Designing a nanobody against an acyl carrier protein

The surface this nanobody covers is built around a short helix, with help from the loop that follows it and the start of the next helix. It mixes oily side chains with serines and a scattering of charges, and belongs to an acyl carrier protein from Pseudomonadota.

Target sequence: MTIDIDELKNLILDAAEKEEPDGGISPDEVLFGEESRLDLDSIDALQISMAIQQRYGIRLSDSKETRRAMASLQSLAAFLSQ

Starting nanobody: QVQLQESGGGLVQAGGSLRLSCAASGTLSSLFLMGWYRQAPGKERELVASIFLDYFINYADSVKGRFTISRDNAKNTVYLQMNSLKPEDTAVYYCAVLLLSAGGPRGRTYYWGQGTQVTVSS

Residues are numbered sequentially along each chain, without an antibody numbering scheme. Every structure and binding outcome here is a computed estimate, and none has been measured. Each mutant is made from, and compared with, the best design so far, called the template. Edited residues always belong to the binder.

Mutant 1. With tyrosine in place of Ser30 in CDR1, the modelled interface is about as good as before. Serine hydrogen-bonds to the target's Arg59, whereas tyrosine bonds to its Gln53 and lies along Arg59, Leu60 and Ser61. The wider reach brings no net gain, so the template stays.

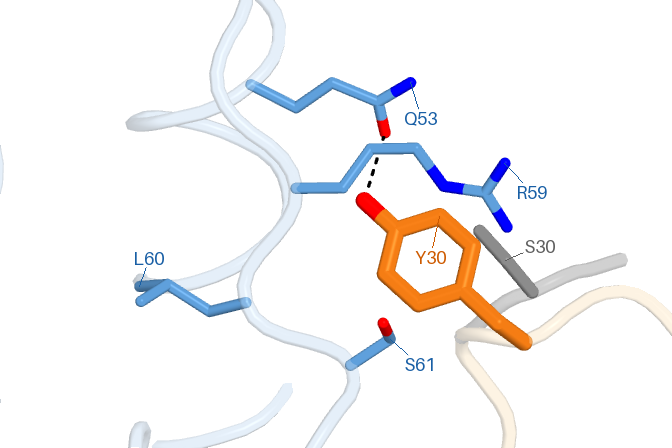
Tyrosine in place of Ser30 near target Gln53, Arg59, Leu60 and Ser61, with the old side chain gray, the new one orange and the target blue. These views use one predicted model apiece and draw its polar contacts as dashes; only those that persist from model to model count as bonds in the text.

Mutant 2. Threonine in place of Phe56 in CDR2 is predicted to impair binding severely. The phenyl ring rests against the target's Phe32, Ser42, Ala45, Thr66 and Met70, and with threonine the model finds no reliable docking arrangement. A small polar side chain probably cannot fill this largely nonpolar patch.

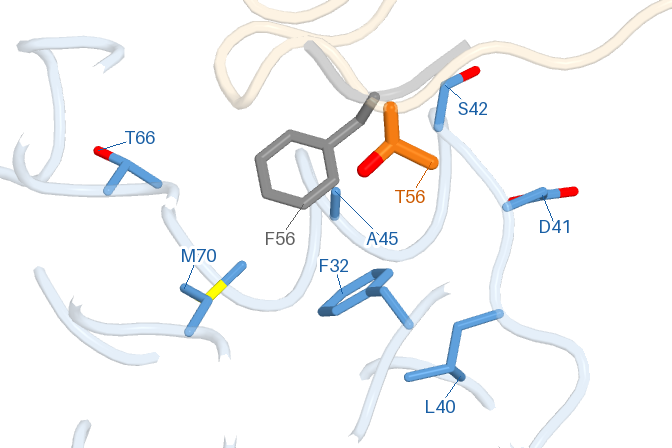
Threonine in place of Phe56, overlaid on the earlier pose, with target Phe32, Ala45 and Met70.

Mutant 3. Threonine in place of Ser50 and alanine in place of Phe56, both in CDR2, are computed to be unfavorable together. Threonine keeps the hydrogen bond to target Ser42. Alanine still touches the target's Phe32 but gives up Ala45, Thr66 and Met70, making the missing ring the likelier cause.

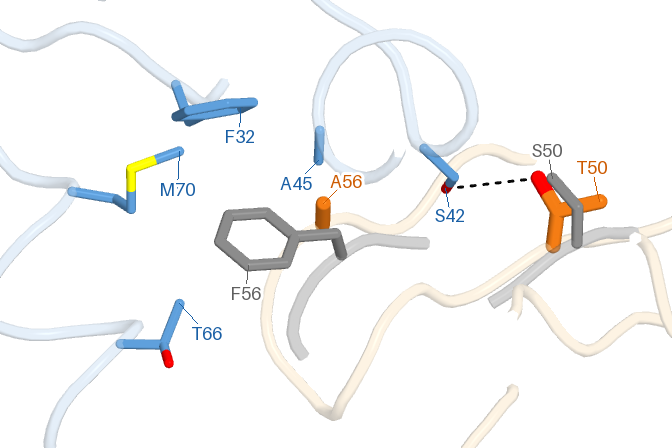
Alanine in place of Phe56 and threonine in place of Ser50, near target Phe32, Ser42 and Met70.

Mutant 4. Isoleucine goes in place of Leu33 in CDR1, and alanine in place of Arg108 in CDR3. The modelled interface deteriorates sharply. Isoleucine keeps leucine's contacts with target Ser42 and Ile43 and picks up Leu46, which the binder's Leu98 lets go. Arg108 only grazes the target to begin with, so the contacts do not explain so large a drop.

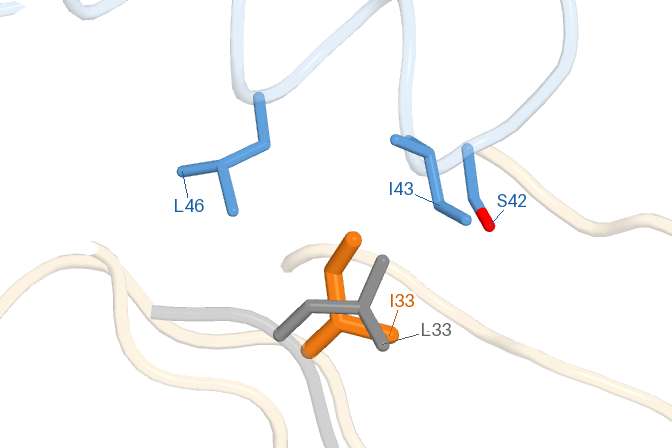
Isoleucine in place of Leu33 beside target Ser42, Ile43 and Leu46.

Mutant 5. With aspartate in place of Ser30 and leucine in place of Phe56, the modelled interaction gets weaker. Aspartate turns the hydrogen bond with target Arg59 into a salt bridge. Leucine, however, reaches only the target's Phe32 and Ala45, suggesting that an oily side chain also needs enough size here.

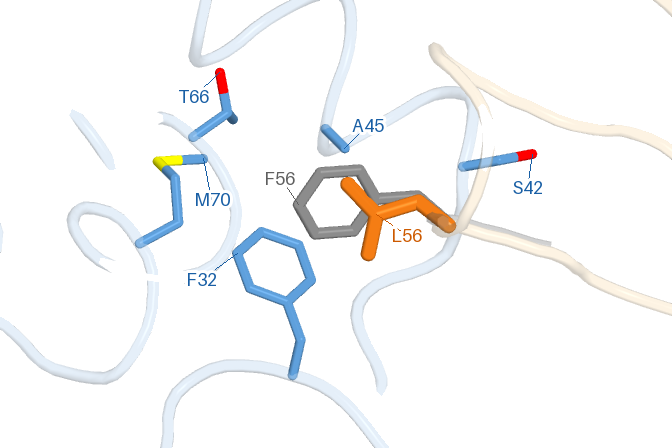
Leucine in place of Phe56 among target Phe32, Ala45, Thr66 and Met70.

Mutant 6. Aspartate in place of Asn58 in CDR2, with valine in place of Leu100 in CDR3, leaves the score essentially level. Aspartate preserves the hydrogen bonds to target Ser42, although it brings a negative charge close to the target's Asp41. Valine covers target Leu46, Gln47 and Met50 as leucine does. The template is unchanged.

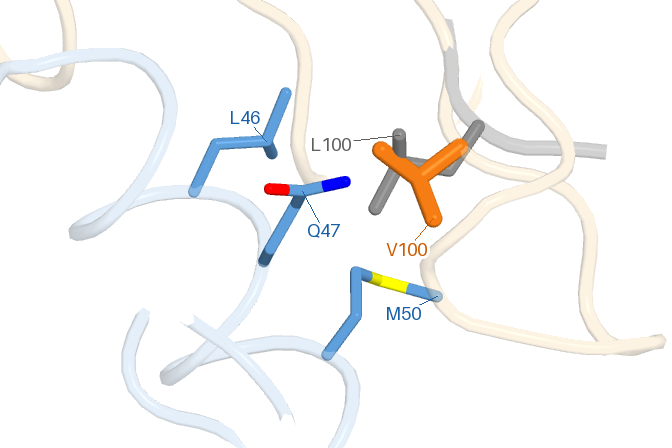
Valine in place of Leu100 against target Leu46, Gln47 and Met50.

Mutant 7. Glycine in place of Leu33, aspartate in place of Ser50 and phenylalanine in place of Tyr55 in CDR2 are computed to be highly unfavorable. No dependable pose emerges. In the template, the first two positions meet target Ser42, while Tyr55 leans on target Arg67. Stripping away leucine or crowding in a charge could each hurt, but the edits cannot be separated.

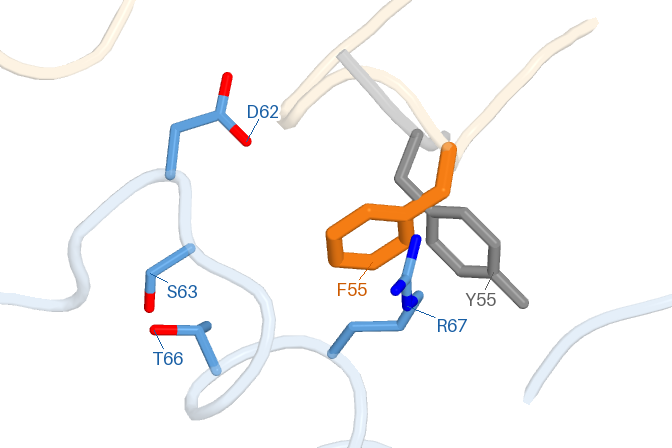
Phenylalanine in place of Tyr55 near target Asp62, Ser63, Thr66 and Arg67.

Mutant 8. Phenylalanine in place of Leu33 and isoleucine in place of Leu98 in CDR3 make a design that is far inferior by the score. Again the model cannot settle on a complex. Both leucines touch target Ile43, so this spot may be sensitive to side-chain shape even when the replacements are hydrophobic.

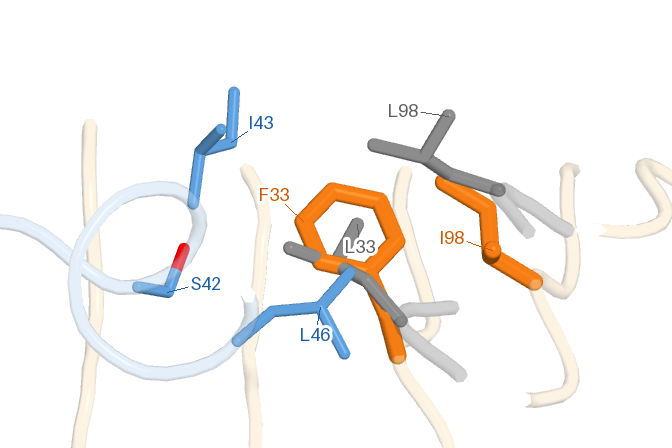
Phenylalanine in place of Leu33 and isoleucine in place of Leu98, near target Ser42, Ile43 and Leu46.

Mutant 9. With glutamine in place of Asp54 in CDR2, the modelled interface improves. Aspartate hydrogen-bonds to target Ser63, while glutamine lies against target Asp62 and bonds to it through both side chain and backbone. The binder's framework residue Asn73 now bonds to Asp62 too. Removing a negative charge plausibly lets the loop approach this acidic residue. This becomes the template.

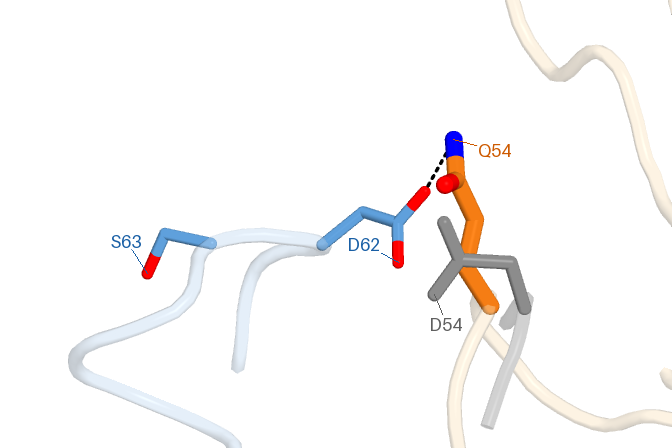
Glutamine in place of Asp54 beside target Asp62 and Ser63.

Mutant 10. Tyrosine in place of Leu31 in CDR1, leucine in place of Phe56 and glutamine in place of Arg108 are predicted to impair binding. Tyrosine extends leucine's contacts with target Ser49 and Met50 to Leu46, Gln53 and Arg59, and bonds to the backbone of Leu60. Position 108 remains marginal. Leucine at 56 loses target Ser42 and Met70, which may outweigh anything tyrosine adds.

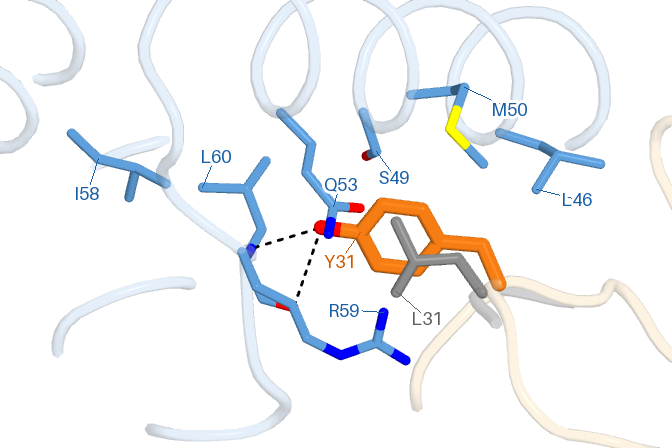
Tyrosine in place of Leu31 among target Leu46, Met50, Gln53 and Leu60.

Mutant 11. Tyrosine in place of Leu31, phenylalanine in place of Tyr55 and methionine in place of Leu99 in CDR3 give a stronger modelled interaction. Tyr31 again spreads over the target helix and bonds to the Leu60 backbone, this time with the binder's Phe56 intact. Phe55 keeps target Arg67 and trades Ser63 for Asp62 and Thr66. Neither residue at 99 holds a lasting contact. Tyrosine looks the likeliest contributor, though it is not tested alone, and all three edits enter the template.

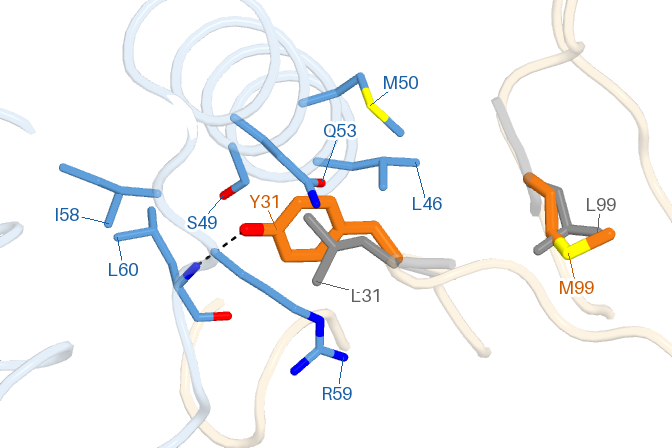
Tyrosine in place of Leu31 and methionine in place of Leu99, with target Leu46, Met50, Gln53 and Leu60.

Mutant 12. Aspartate in place of Ser30 with phenylalanine in place of Leu53 in CDR2 is superior by the score. Aspartate exchanges hydrogen bonds to target Gln53 and Arg59 for a salt bridge with Arg59. Where leucine touches just the target's Asp62, phenylalanine spans Leu60, Ser61 and Asp62. Charge pairing and fuller coverage of the loop could both help, and both edits are carried forward.

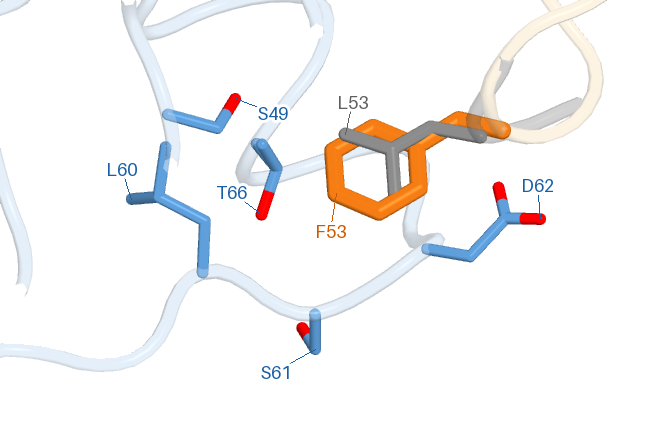
Phenylalanine in place of Leu53 along target Leu60, Ser61 and Asp62.

Mutant 13. With glutamine in place of Tyr31 and lysine in place of Ile51 in CDR2, the modelled interface deteriorates. Glutamine bonds to target Ser49 but loses tyrosine's broad packing and its link to the Leu60 backbone. Position 51 hardly reaches the target either way, which points toward the lost ring.

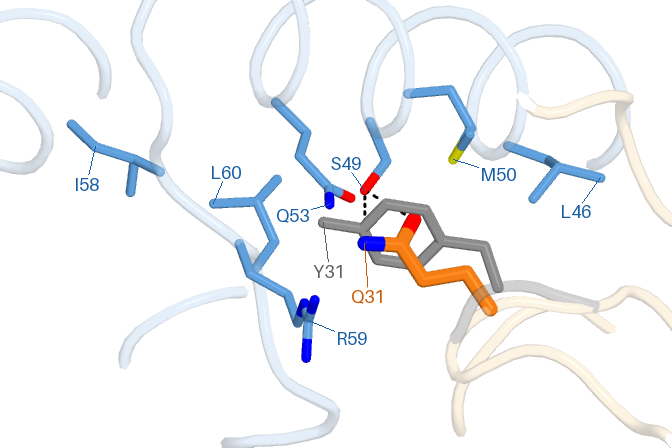
Glutamine in place of Tyr31 near target Ser49, Met50 and Leu60.

Mutant 14. Leucine in place of Ile51, tyrosine in place of Phe52 and serine in place of Phe56, all in CDR2, are predicted to impair binding greatly. Position 51 stays peripheral, and Tyr52 retains the packing on target Ser42, Ala45, Leu46 and Ser49 while adding a hydrogen bond to Ser49. Ser56 loses target Ala45 and Met70, and the binder's Tyr31 and Asn73 lose hydrogen bonds. Shrinking position 56 is again the leading suspect.

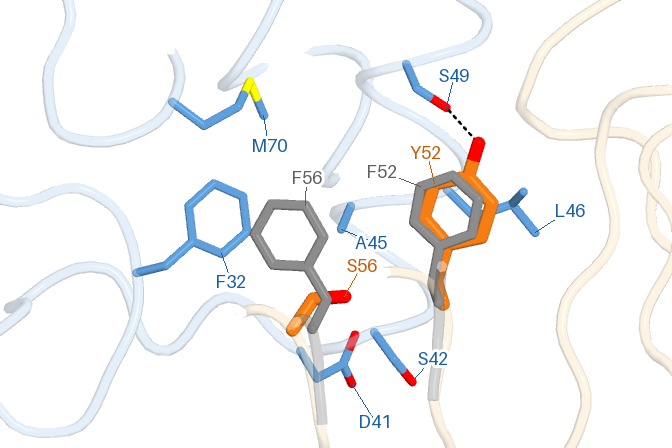
Tyrosine in place of Phe52 and serine in place of Phe56, near target Phe32, Ala45, Ser49 and Met70.

Mutant 15. Asparagine in place of Ser50 makes no appreciable difference to predicted binding. Either side chain hydrogen-bonds to target Ser42, so there seems to be room for a slightly larger neutral polar group. The template keeps serine.

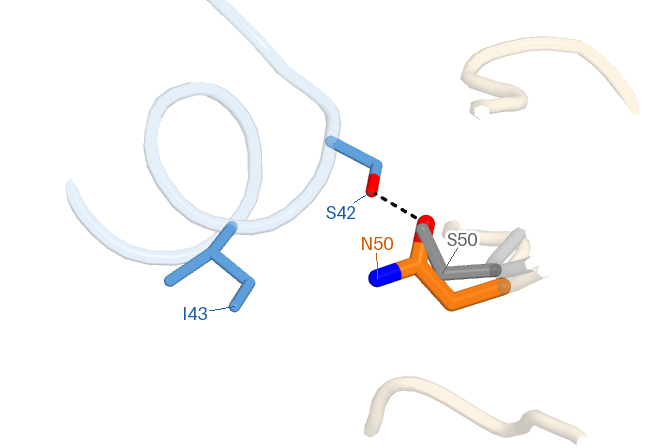
Asparagine in place of Ser50 beside target Ser42 and Ile43.

Mutant 16. Given glycine in place of Tyr31 and glutamine in place of Arg106 in CDR3, the modelled interaction gets much weaker. Glycine leaves only a faint touch on target Leu46, and glutamine cannot keep arginine's salt bridge with target Glu17. The binder's Gln54 and Asn73 also lose their bonds to target Asp62, hinting that the neighboring loops have shifted.

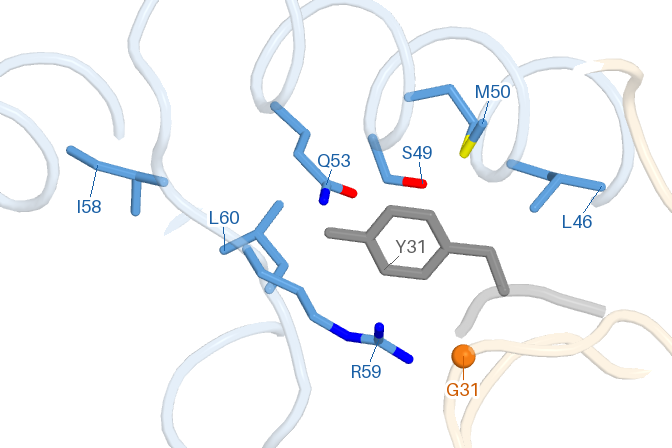
Glycine in place of Tyr31 near target Leu46, Met50 and Leu60.

Mutant 17. Tryptophan in place of Arg106 is computed to be roughly neutral. The salt bridge to target Glu17 disappears and tryptophan finds no stable partner, while the binder's Arg108 gains a hydrogen bond to target Gln47. The bridge therefore looks dispensable, which suggests that Gly31 was the main problem in mutant 16. The template retains arginine.

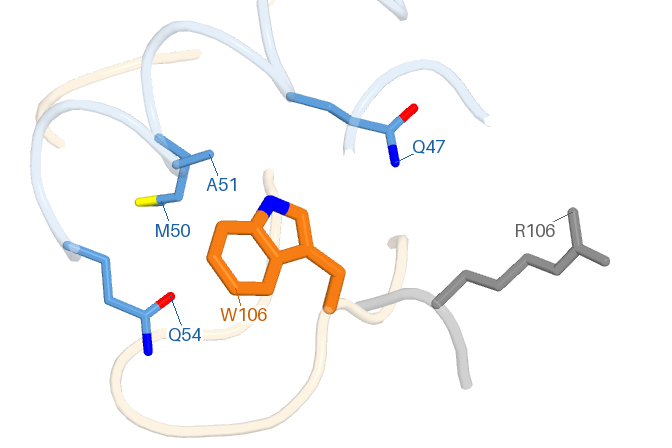
Tryptophan in place of Arg106 near target Gln47, Met50 and Gln54, with the old binder overlaid on the new pose.

Mutant 18. Valine in place of Tyr31, tyrosine in place of Phe53 and threonine in place of Ile57 in CDR2 prove far inferior by the score. Tyr53 keeps phenylalanine's contacts and bonds to the target's Leu60 backbone, while position 57 has no regular partner before or after. Valine holds only target Leu46 and Met50, so reduced coverage at 31 is the most plausible cause.

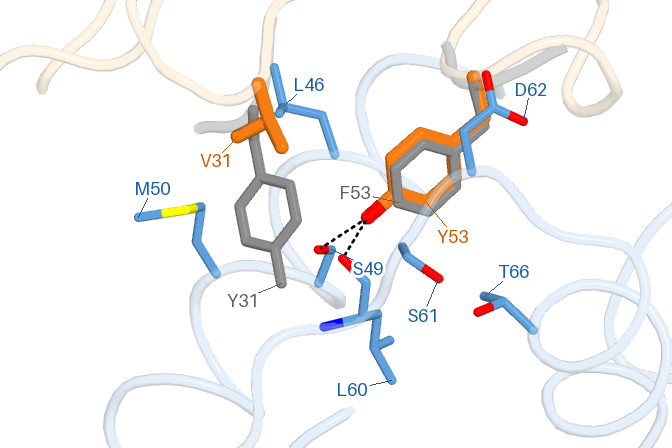
Tyrosine in place of Phe53 and valine in place of Tyr31, near target Leu46, Met50, Leu60 and Asp62.

The best design overall is mutant 12, which carries Asp30, Tyr31, Phe53, Gln54, Phe55 and Met99. Its interface is confidently modelled and far superior to the starting one by the score.

Final nanobody: QVQLQESGGGLVQAGGSLRLSCAASGTLSDYFLMGWYRQAPGKERELVASIFFQFFINYADSVKGRFTISRDNAKNTVYLQMNSLKPEDTAVYYCAVLMLSAGGPRGRTYYWGQGTQVTVSS

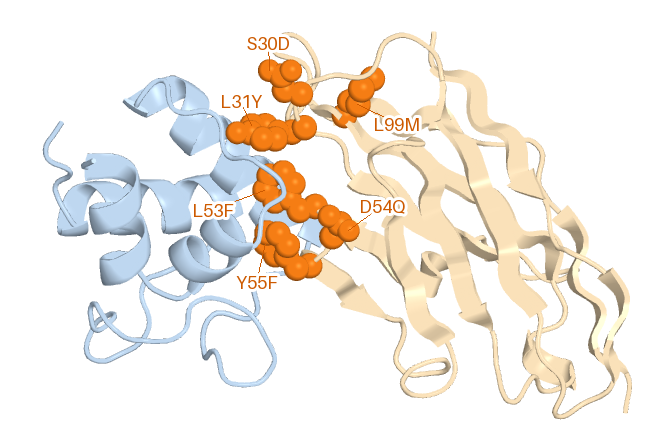
The final complex, with the target pale blue, the binder pale orange and side chains that differ from the start as orange spheres.

For this target, the predictions favor large aromatic side chains at two binder positions: Phe56 against the target's Phe32, Ala45 and Met70, and Tyr31 reaching from its Leu46 and Met50 to the Leu60 backbone. Between them, the binder's Phe52 covers the helix, its Leu33 and Leu98 meet target Ile43, and polar side chains at 50 and 58 bond to target Ser42. Along the target's loop, the clearest single gain comes from neutral glutamine at 54, facing Asp62. Aspartate at 30, opposite target Arg59, and phenylalanine at 53 are favored as a pair.

The predictions argue against smaller residues at 31 or 56, and for caution in reshaping the leucines at 33 and 98, although those were changed only alongside other edits. Position 106 appears tolerant, and an extra hydrogen bond elsewhere does not seem to make up for a lost ring.